# Nanobody variants against a DinB-like protein

The site on this DinB-like domain-containing protein from Cytophagales posed a mixed chemical problem. Aromatic and aliphatic side chains on its helices lay alongside basic residues and proline-rich loops, so a binder had to accommodate both oily and charged surfaces. All structures and binding effects were predicted by evaluating computer-built interfaces, and none was measured.

Target sequence: MDIQTDLISPLMHYHYSLDRYSDEQFAAKPSEEAWSLGQMYEHLYVATTFFFMANVKRCLEKRKGQEGGEMNDSGRKVLQYNSFPPIKLKVPEALQGPEPVARSRAEYRPLWEVMVRQVEVLAQEVGTDPGLYKTPNPTFGWLNAEEWLRVCGMHTRHHLRQQQEREAWLGL

Starting nanobody: EVQLVESGGGLVQAGESLRLSCAASGSLSDFLLVGWYRQPPGKQREGVAAIDDDDITEYAESVKGRFAISKANAKNTVYLQMNSLRPEDTAVYYCKVMGEDAGYWGQGTQVTVSS

Predicted complex (target, then binder):
Amino acid sequence: MDIQTDLISPLMHYHYSLDRYSDEQFAAKPSEEAWSLGQMYEHLYVATTFFFMANVKRCLEKRKGQEGGEMNDSGRKVLQYNSFPPIKLKVPEALQGPEPVARSRAEYRPLWEVMVRQVEVLAQEVGTDPGLYKTPNPTFGWLNAEEWLRVCGMHTRHHLRQQQEREAWLGL
Amino acid sequence: EVQLVESGGGLVQAGESLRLSCAASGSLSDFLLVGWYRQPPGKQREGVAAIDDDDITEYAESVKGRFAISKANAKNTVYLQMNSLRPEDTAVYYCKVMGEDAGYWGQGTQVTVSS
Repeated sequence: MDIQTDLISPLMHYHYSLDRYSDEQFAAKPSEEAWSLGQMYEHLYVATTFFFMANVKRCLEKRKGQEGGEMNDSGRKVLQYNSFPPIKLKVPEALQGPEPVARSRAEYRPLWEVMVRQVEVLAQEVGTDPGLYKTPNPTFGWLNAEEWLRVCGMHTRHHLRQQQEREAWLGL
Repeated sequence: EVQLVESGGGLVQAGESLRLSCAASGSLSDFLLVGWYRQPPGKQREGVAAIDDDDITEYAESVKGRFAISKANAKNTVYLQMNSLRPEDTAVYYCKVMGEDAGYWGQGTQVTVSS
């Protein structure tokens, strides 16, 4: 896994993009069912911090999981492609909730900085992990720390299309 | 499927304290994140406080230092201790849990803070 290309750079792209939006653009929604940029940022922040990095930490600390266990077929396929393939996969909706509640645009700058630093620290520790301890992913089965990082990268890159679509709608 | 029931709301005077409870029908240790949100009159719903499965907490700036979120997994209950209440804390307060398959909202409890 190339952590810089696959995860860190995409996360930093979202961070730098904050300066390109006004507060009104950040909060604007195309419809009641569509997310604003702010809601997308909240979703990414919560998923990365409280789902993906939490599980990386659990694997490293050998908590709330087990040694062994297998990925399912969907997990093996996405890891093989290092991306979500054109086959539809069910992503856990619980982390998204029915509607993320966005914070102000200014609040995300320091939150993003802390989050990326946490990701960098944990990724270094994963480099020495033997990969035996795993925690369950509801979509992909049992994942070790490195596999959790890889799926986090796929999730982060997956939302780039959503960001681009929202920016285009805003005329950016 | 999880049901959430908030309680502990009511009418209080500015400066007083109130403790909200949210009882879950399932084990709280099965959820990744538990939070309190509020909807002030005529405004959009906003986040207040959250606690994750590792007991890491976050707070909105407007309540930091005054409110405290906690949970008791043995009771399947999450709490919001609200100190030094102000009239602008008047809102319907909702708890929300995020599990592996879905997020669930409670029905809300009214908190009214008079001056």

Residues were numbered sequentially along each chain, without an antibody numbering scheme. A script chose the changes, all in the nanobody. Each variant was built from and compared with the working design, the best so far, which was initially the starting nanobody.

## K96I/A102L

In CDR3, Lys96 lay against the target's Pro98, and Ala102 grazed its Ala94. Predicted affinity fell sharply with K96I/A102L. The variant had no reliable pose, so neither change could be singled out.

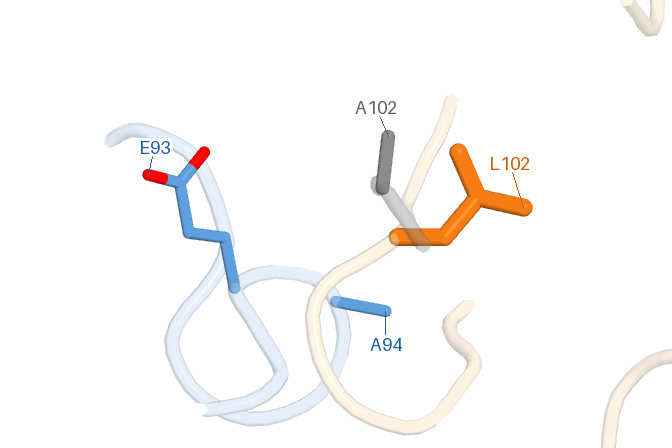
A102L is overlaid on the earlier pose near target Glu93 and Ala94, with the old side chain gray, the new one orange and target residues blue. The close-ups each come from a single predicted structure, whose polar contacts are dashed; a bond that most other predictions lack is treated as absent in the text.

## D52N/D53S

In CDR2, Asp52 rested on target Phe50. Asp53 formed salt bridges with target Arg58 and Lys64, and a backbone hydrogen bond to the latter. D52N/D53S was predicted to impair binding severely. Its placement was uncertain; serine may have been too short to keep a side-chain link to Lys64.

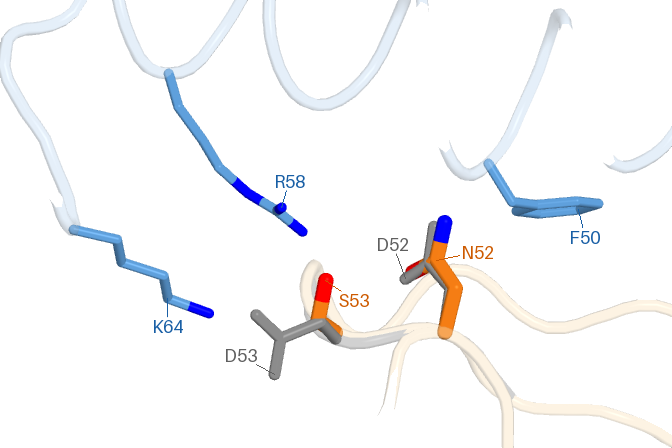
D52N/D53S is overlaid on the earlier pose with target Phe50, Arg58 and Lys64.

## D53E/E58D/A102L

This variant altered Asp53 and Ala102 along with CDR2's Glu58, which packed against and hydrogen-bonded to target Tyr45 and formed a salt bridge with target Arg103. It was a poorer predicted binder, with no dependable pose. Both acidic replacements preserved charge, suggesting that reach mattered, although A102L could also have been responsible.

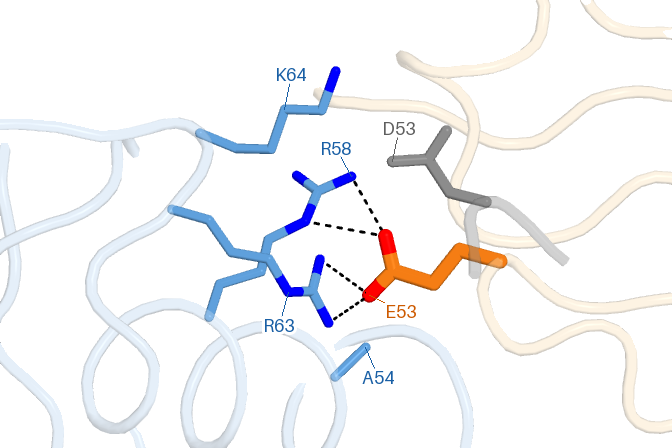
D53E is shown with target Ala54, Arg58, Arg63 and Lys64.

## D52E/E58R

D52E/E58R lengthened the acid on target Phe50 and reversed the charge paired with target Arg103. The modelled interface deteriorated greatly. No convincing pose emerged, and repulsion between the new arginine and Arg103 was a plausible contributor.

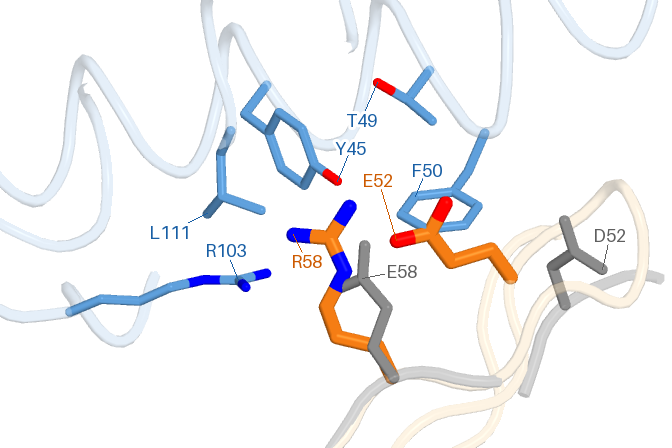
D52E/E58R is overlaid on the earlier pose with target Tyr45, Phe50 and Arg103.

## D52Y/D53V/D54E

Besides Asp52 and Asp53, this variant replaced Asp54, the CDR2 residue that formed salt bridges with the target's Arg58, Arg63 and Lys64. The changes were expected to reduce affinity substantially. The binder could not be placed reliably. Larger or less polar side chains may have fitted this basic patch badly.

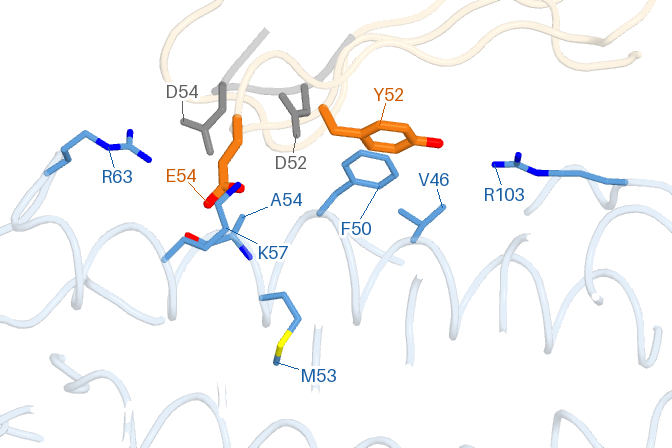
D52Y/D54E is overlaid on the earlier pose near target Phe50, Lys57 and Arg63.

## L32D/D53H/M98F

Leu32 in CDR1 contacted target Phe51, Asp53 paired with target Arg58 and Lys64, and Met98 in CDR3 lay on target Val46. Replacing them together gave a far poorer predicted binder whose pose was unresolved. One possible cost was putting a charged aspartate against an aromatic face.

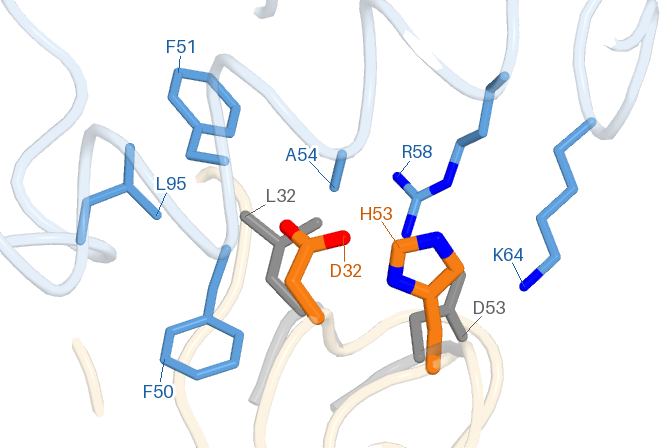
L32D/D53H is overlaid on the earlier pose with target Phe51, Arg58 and Lys64.

## L32P/E100P

Prolines replaced Leu32, on target Phe51, and CDR3's Glu100, on target Pro138. Predicted affinity was essentially unchanged, and the variant was not adopted. Both prolines packed against Phe51. Their nonpolar rings apparently suited that surface, although opposing effects could have cancelled.

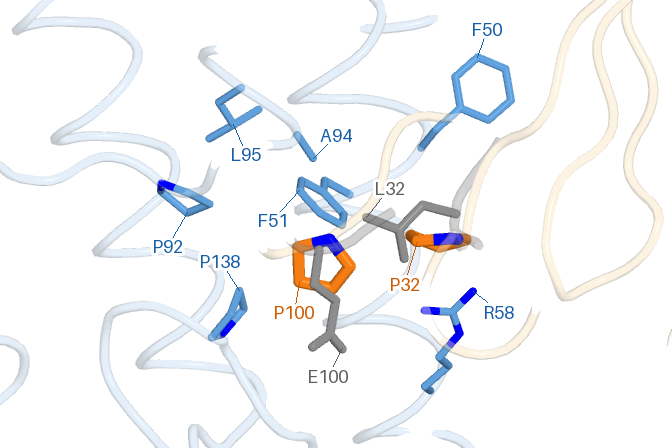
L32P/E100P is shown with target Phe51, Leu95 and Pro138.

## D54K/E58L

D54K/E58L replaced the acid facing target Arg58, Arg63 and Lys64 and the acid engaging target Tyr45 and Arg103. Predicted affinity dropped steeply, and no trustworthy pose remained. Lysine would probably be repelled by the basic cluster, while leucine could form neither a hydrogen bond nor a salt bridge through its side chain.

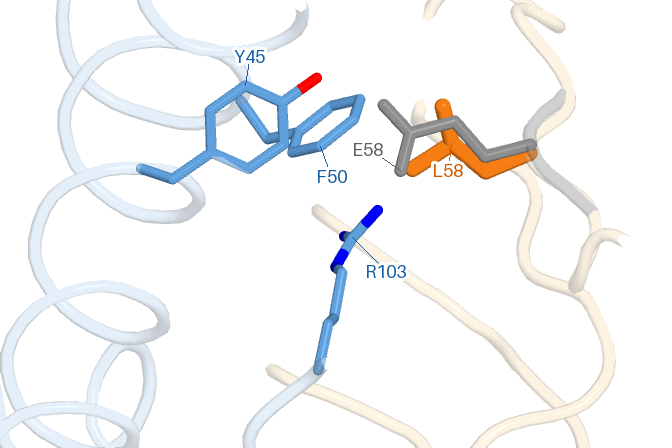
E58L is overlaid on the earlier pose with target Tyr45, Phe50 and Arg103.

## D52N/G99A

Asp52 lay on target Phe50, while Gly99 in CDR3 only brushed target Ala94 and Leu95. D52N/G99A was predicted to impair binding. The pose was uncertain, and the earlier contacts did not explain why such modest changes were unfavorable.

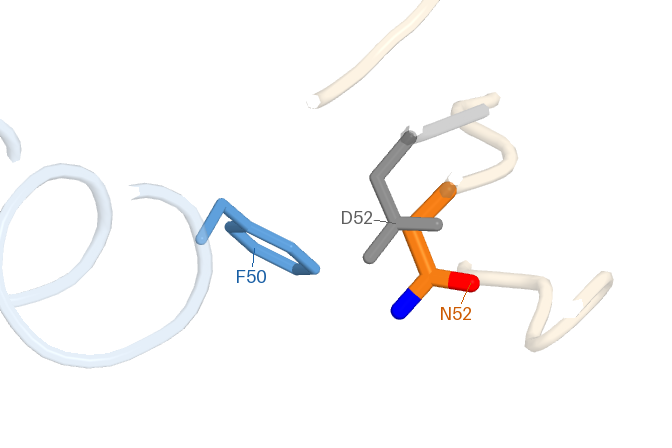
D52N is shown beside target Phe50.

## L32I/M98Q

This variant exchanged Leu32, on target Phe51, for its isomer and Met98, on target Val46, for a polar residue. It was expected to enhance affinity greatly and became the working design.

The pose shifted. Ile32 stayed on Phe51, Gln98 had no persistent partner, and the binder's Leu33 added Val46 to its contact with target Phe50. The binder's Asp53 lost its salt bridge to target Arg58. Better seating of CDR1 on the hydrophobic patch may have outweighed that loss, but the two changes were not tested separately.

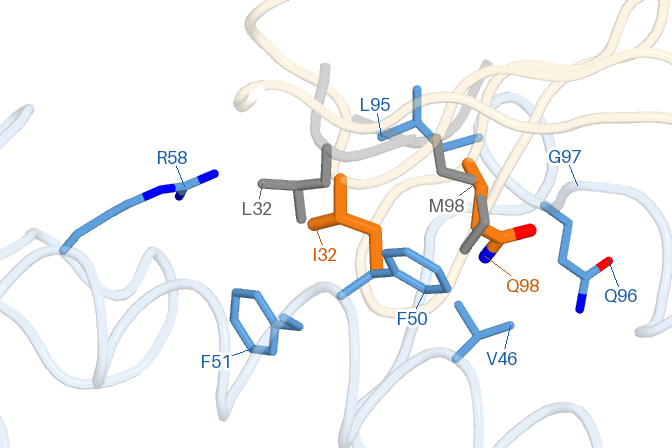
L32I/M98Q is shown with target Val46, Phe50, Phe51 and Leu95.

## L33D/D53S

Leu33 now covered target Val46 and Phe50, and Asp53 retained its salt bridge and backbone hydrogen bond to target Lys64. With L33D/D53S, the modelled interface deteriorated severely and lacked a reliable pose. Burying an aspartate against nonpolar residues was probably costly, and serine may again have been too short.

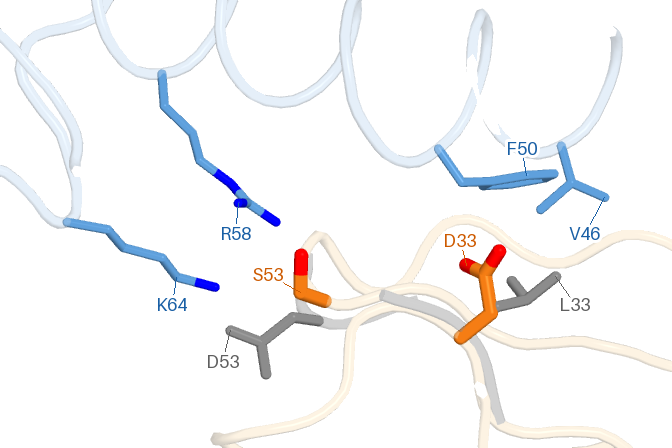
L33D/D53S is overlaid on the earlier pose with target Val46, Phe50 and Lys64.

## E58Y/G103S

Glu58 engaged target Tyr45 and Arg103, whereas CDR3's Gly103 lightly touched target Leu95 and Gln96. E58Y/G103S was a much poorer predicted binder and could not be positioned with confidence. Losing the salt bridge may have been responsible, as may crowding at the former glycine.

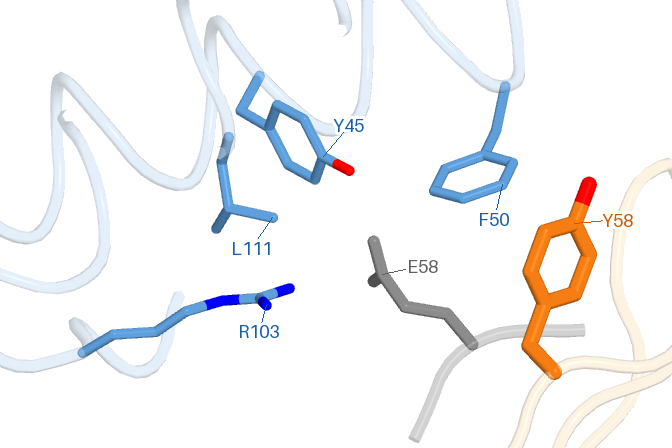
E58Y is shown with target Tyr45, Phe50, Arg103 and Leu111.

## L33G/D54P

L33G/D54P removed the side chain on target Val46 and Phe50 and the acid facing target Arg58, Arg63 and Lys64. A large fall in affinity was predicted, with no settled pose. Hydrophobic packing and charge pairing were presumably both lost, and proline may also have distorted CDR2.

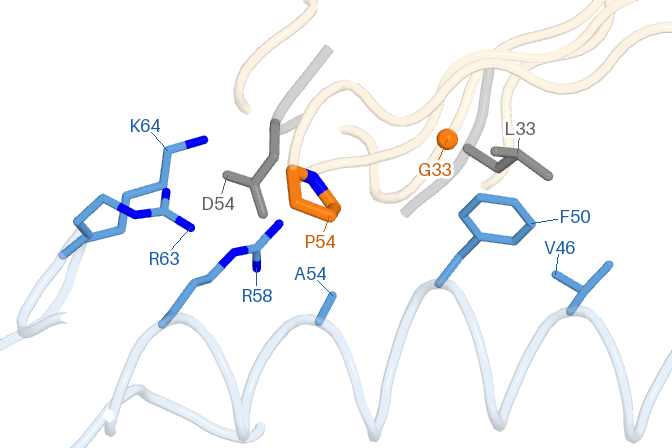
L33G/D54P is overlaid on the earlier pose with target Val46, Phe50, Arg58, Arg63 and Lys64.

## E100P/D101L

In the working design, Glu100 lay against target Phe51, and its CDR3 neighbor Asp101 had no consistent partner. E100P/D101L was predicted to improve binding and was carried forward. Pro100 packed on both Phe51 and target Pro138, while Leu101 grazed target Gln96 and Thr139. Nonpolar residues probably suited this surface better than acids. Because E100P had earlier been part of a neutral pair, the gain could not be assigned to proline alone.

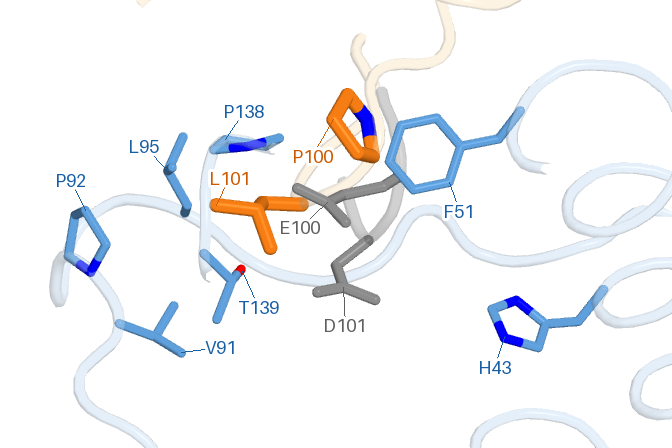
E100P/D101L is shown with target Phe51, Leu95, Pro138 and Thr139.

## P100Y/L101G

The same positions were changed again: Pro100, on target Phe51 and Pro138, and Leu101, near target Gln96 and Thr139. The modelled interface deteriorated markedly.

Tyr100 nevertheless packed against the target's Ala47, Phe51, Phe52, Leu95 and His155, and hydrogen-bonded to His155. Gly101 skimmed target His43 and Leu95, and the binder's Ala102 gained contact with Gln96. These added contacts did not explain the outcome. Loss of the Pro138 contact or a more flexible loop may have outweighed them.

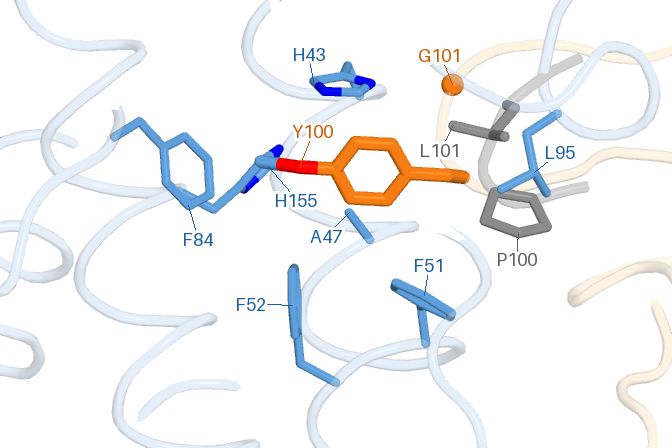
P100Y/L101G is shown with target His43, Phe51, Phe52, Leu95 and His155.

## I32F/I56L/E58W

Ile32 rested on target Phe51, and Ile56 in CDR2 brushed target Phe50. Glu58 also lay on Phe50 while engaging target Tyr45 and Arg103. Predicted affinity fell considerably with I32F/I56L/E58W.

Phe32 spread across target Val46, Phe50 and Phe51, Leu56 had no stable contact, and Trp58 merely packed on Arg103. The binder's Asp53 switched its salt bridge from target Lys64 to Arg58. The wider aromatic packing apparently did not compensate for losing the glutamate's polar interactions.

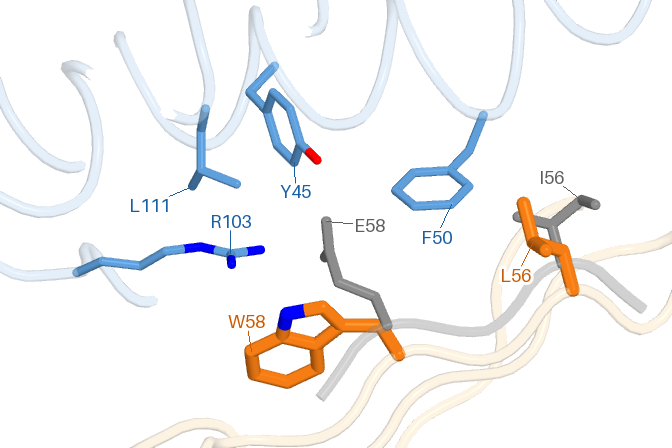
I56L/E58W is shown with target Tyr45, Phe50, Arg103 and Leu111.

## I32L/D54L/G103T

This variant restored leucine at position 32, on target Phe51. It also replaced Asp54 at the target's basic cluster and Gly103, which grazed target Gln96 and Pro98. It was expected to reduce affinity sharply and yielded no credible pose. Since Leu32 had been compatible with the starting pose, losing the Asp54 salt bridges or crowding position 103 seemed likelier causes.

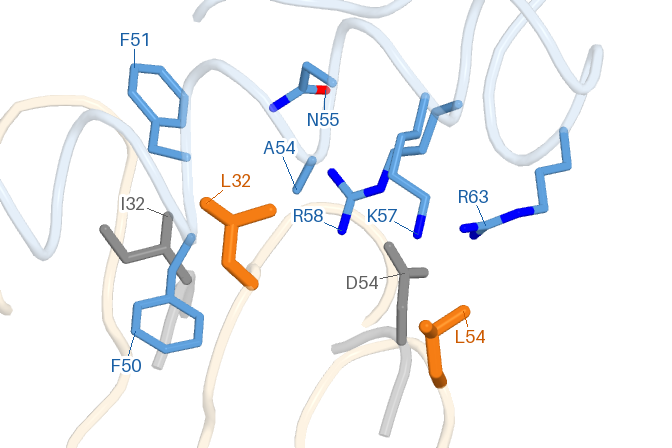
I32L/D54L is shown with target Phe51, Arg58 and Arg63.

## D52S/D53N/G99F

Asp52 contacted target Phe50, Asp53 held target Lys64 through a salt bridge and a backbone hydrogen bond, and Gly99 had no steady partner. Predicted affinity rose with D52S/D53N/G99F, which became the working design.

Ser52 remained on Phe50, and the binder's Ile32 and Ile56 now packed against that ring too. Asn53 kept the backbone bond and replaced the salt bridge with a hydrogen bond to Lys64, so a charge there was dispensable in this setting. Phe99 only grazed target Leu95. The smaller serine may have allowed closer packing around Phe50, but no change was isolated.

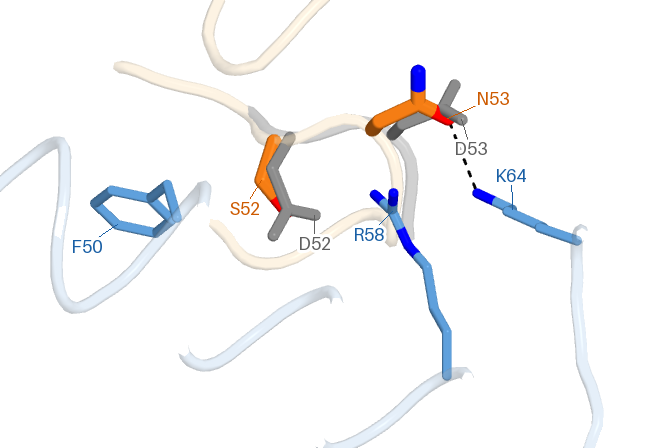
D52S/D53N is shown with target Phe50, Arg58 and Lys64.

## The resulting design and the target's preferences

The last working design was the best overall. It carried L32I/D52S/D53N/M98Q/G99F/E100P/D101L and was a far better predicted binder than the starting nanobody, with a confidently modelled interface.

Final nanobody: EVQLVESGGGLVQAGESLRLSCAASGSLSDFILVGWYRQPPGKQREGVAAISNDDITEYAESVKGRFAISKANAKNTVYLQMNSLRPEDTAVYYCKVQFPLAGYWGQGTQVTVSS

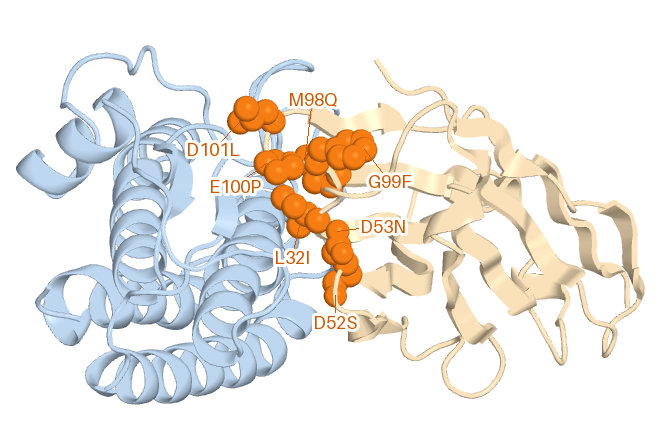
The whole final complex is shown with the target pale blue, the binder pale orange and the side chains that differ from the start as orange spheres.

Because every variant combined changes, preferences at single positions remained inferences. The predictions favored aliphatic side chains over the target's Val46, Phe50 and Phe51, supplied by the binder's Ile32, Leu33 and Ile56, with a small Ser52 alongside. In CDR3 they favored nonpolar Pro100 and Leu101 against target Pro138, with Pro100 also on Phe51. The target's Leu95 and Gln96 backbone took hydrogen bonds from Gln98 and from the backbones of Pro100 and Gly103. Framework Tyr37 and Trp105, never varied, covered target Val101, and Trp105 also reached target Pro98.

Among the polar positions, the predictions favored keeping Asp54 against target Arg58, Arg63 and Lys64, and Glu58 against target Tyr45 and Arg103. Every variant that altered either acid was a poorer predicted binder, even when the charge was preserved. Position 53 accepted aspartate or the similarly sized asparagine toward target Lys64. The predictions argued against acids at binder positions 32 and 33, positive charges at 54 and 58, and bulky aromatics at 58 or 100, even where they added contacts.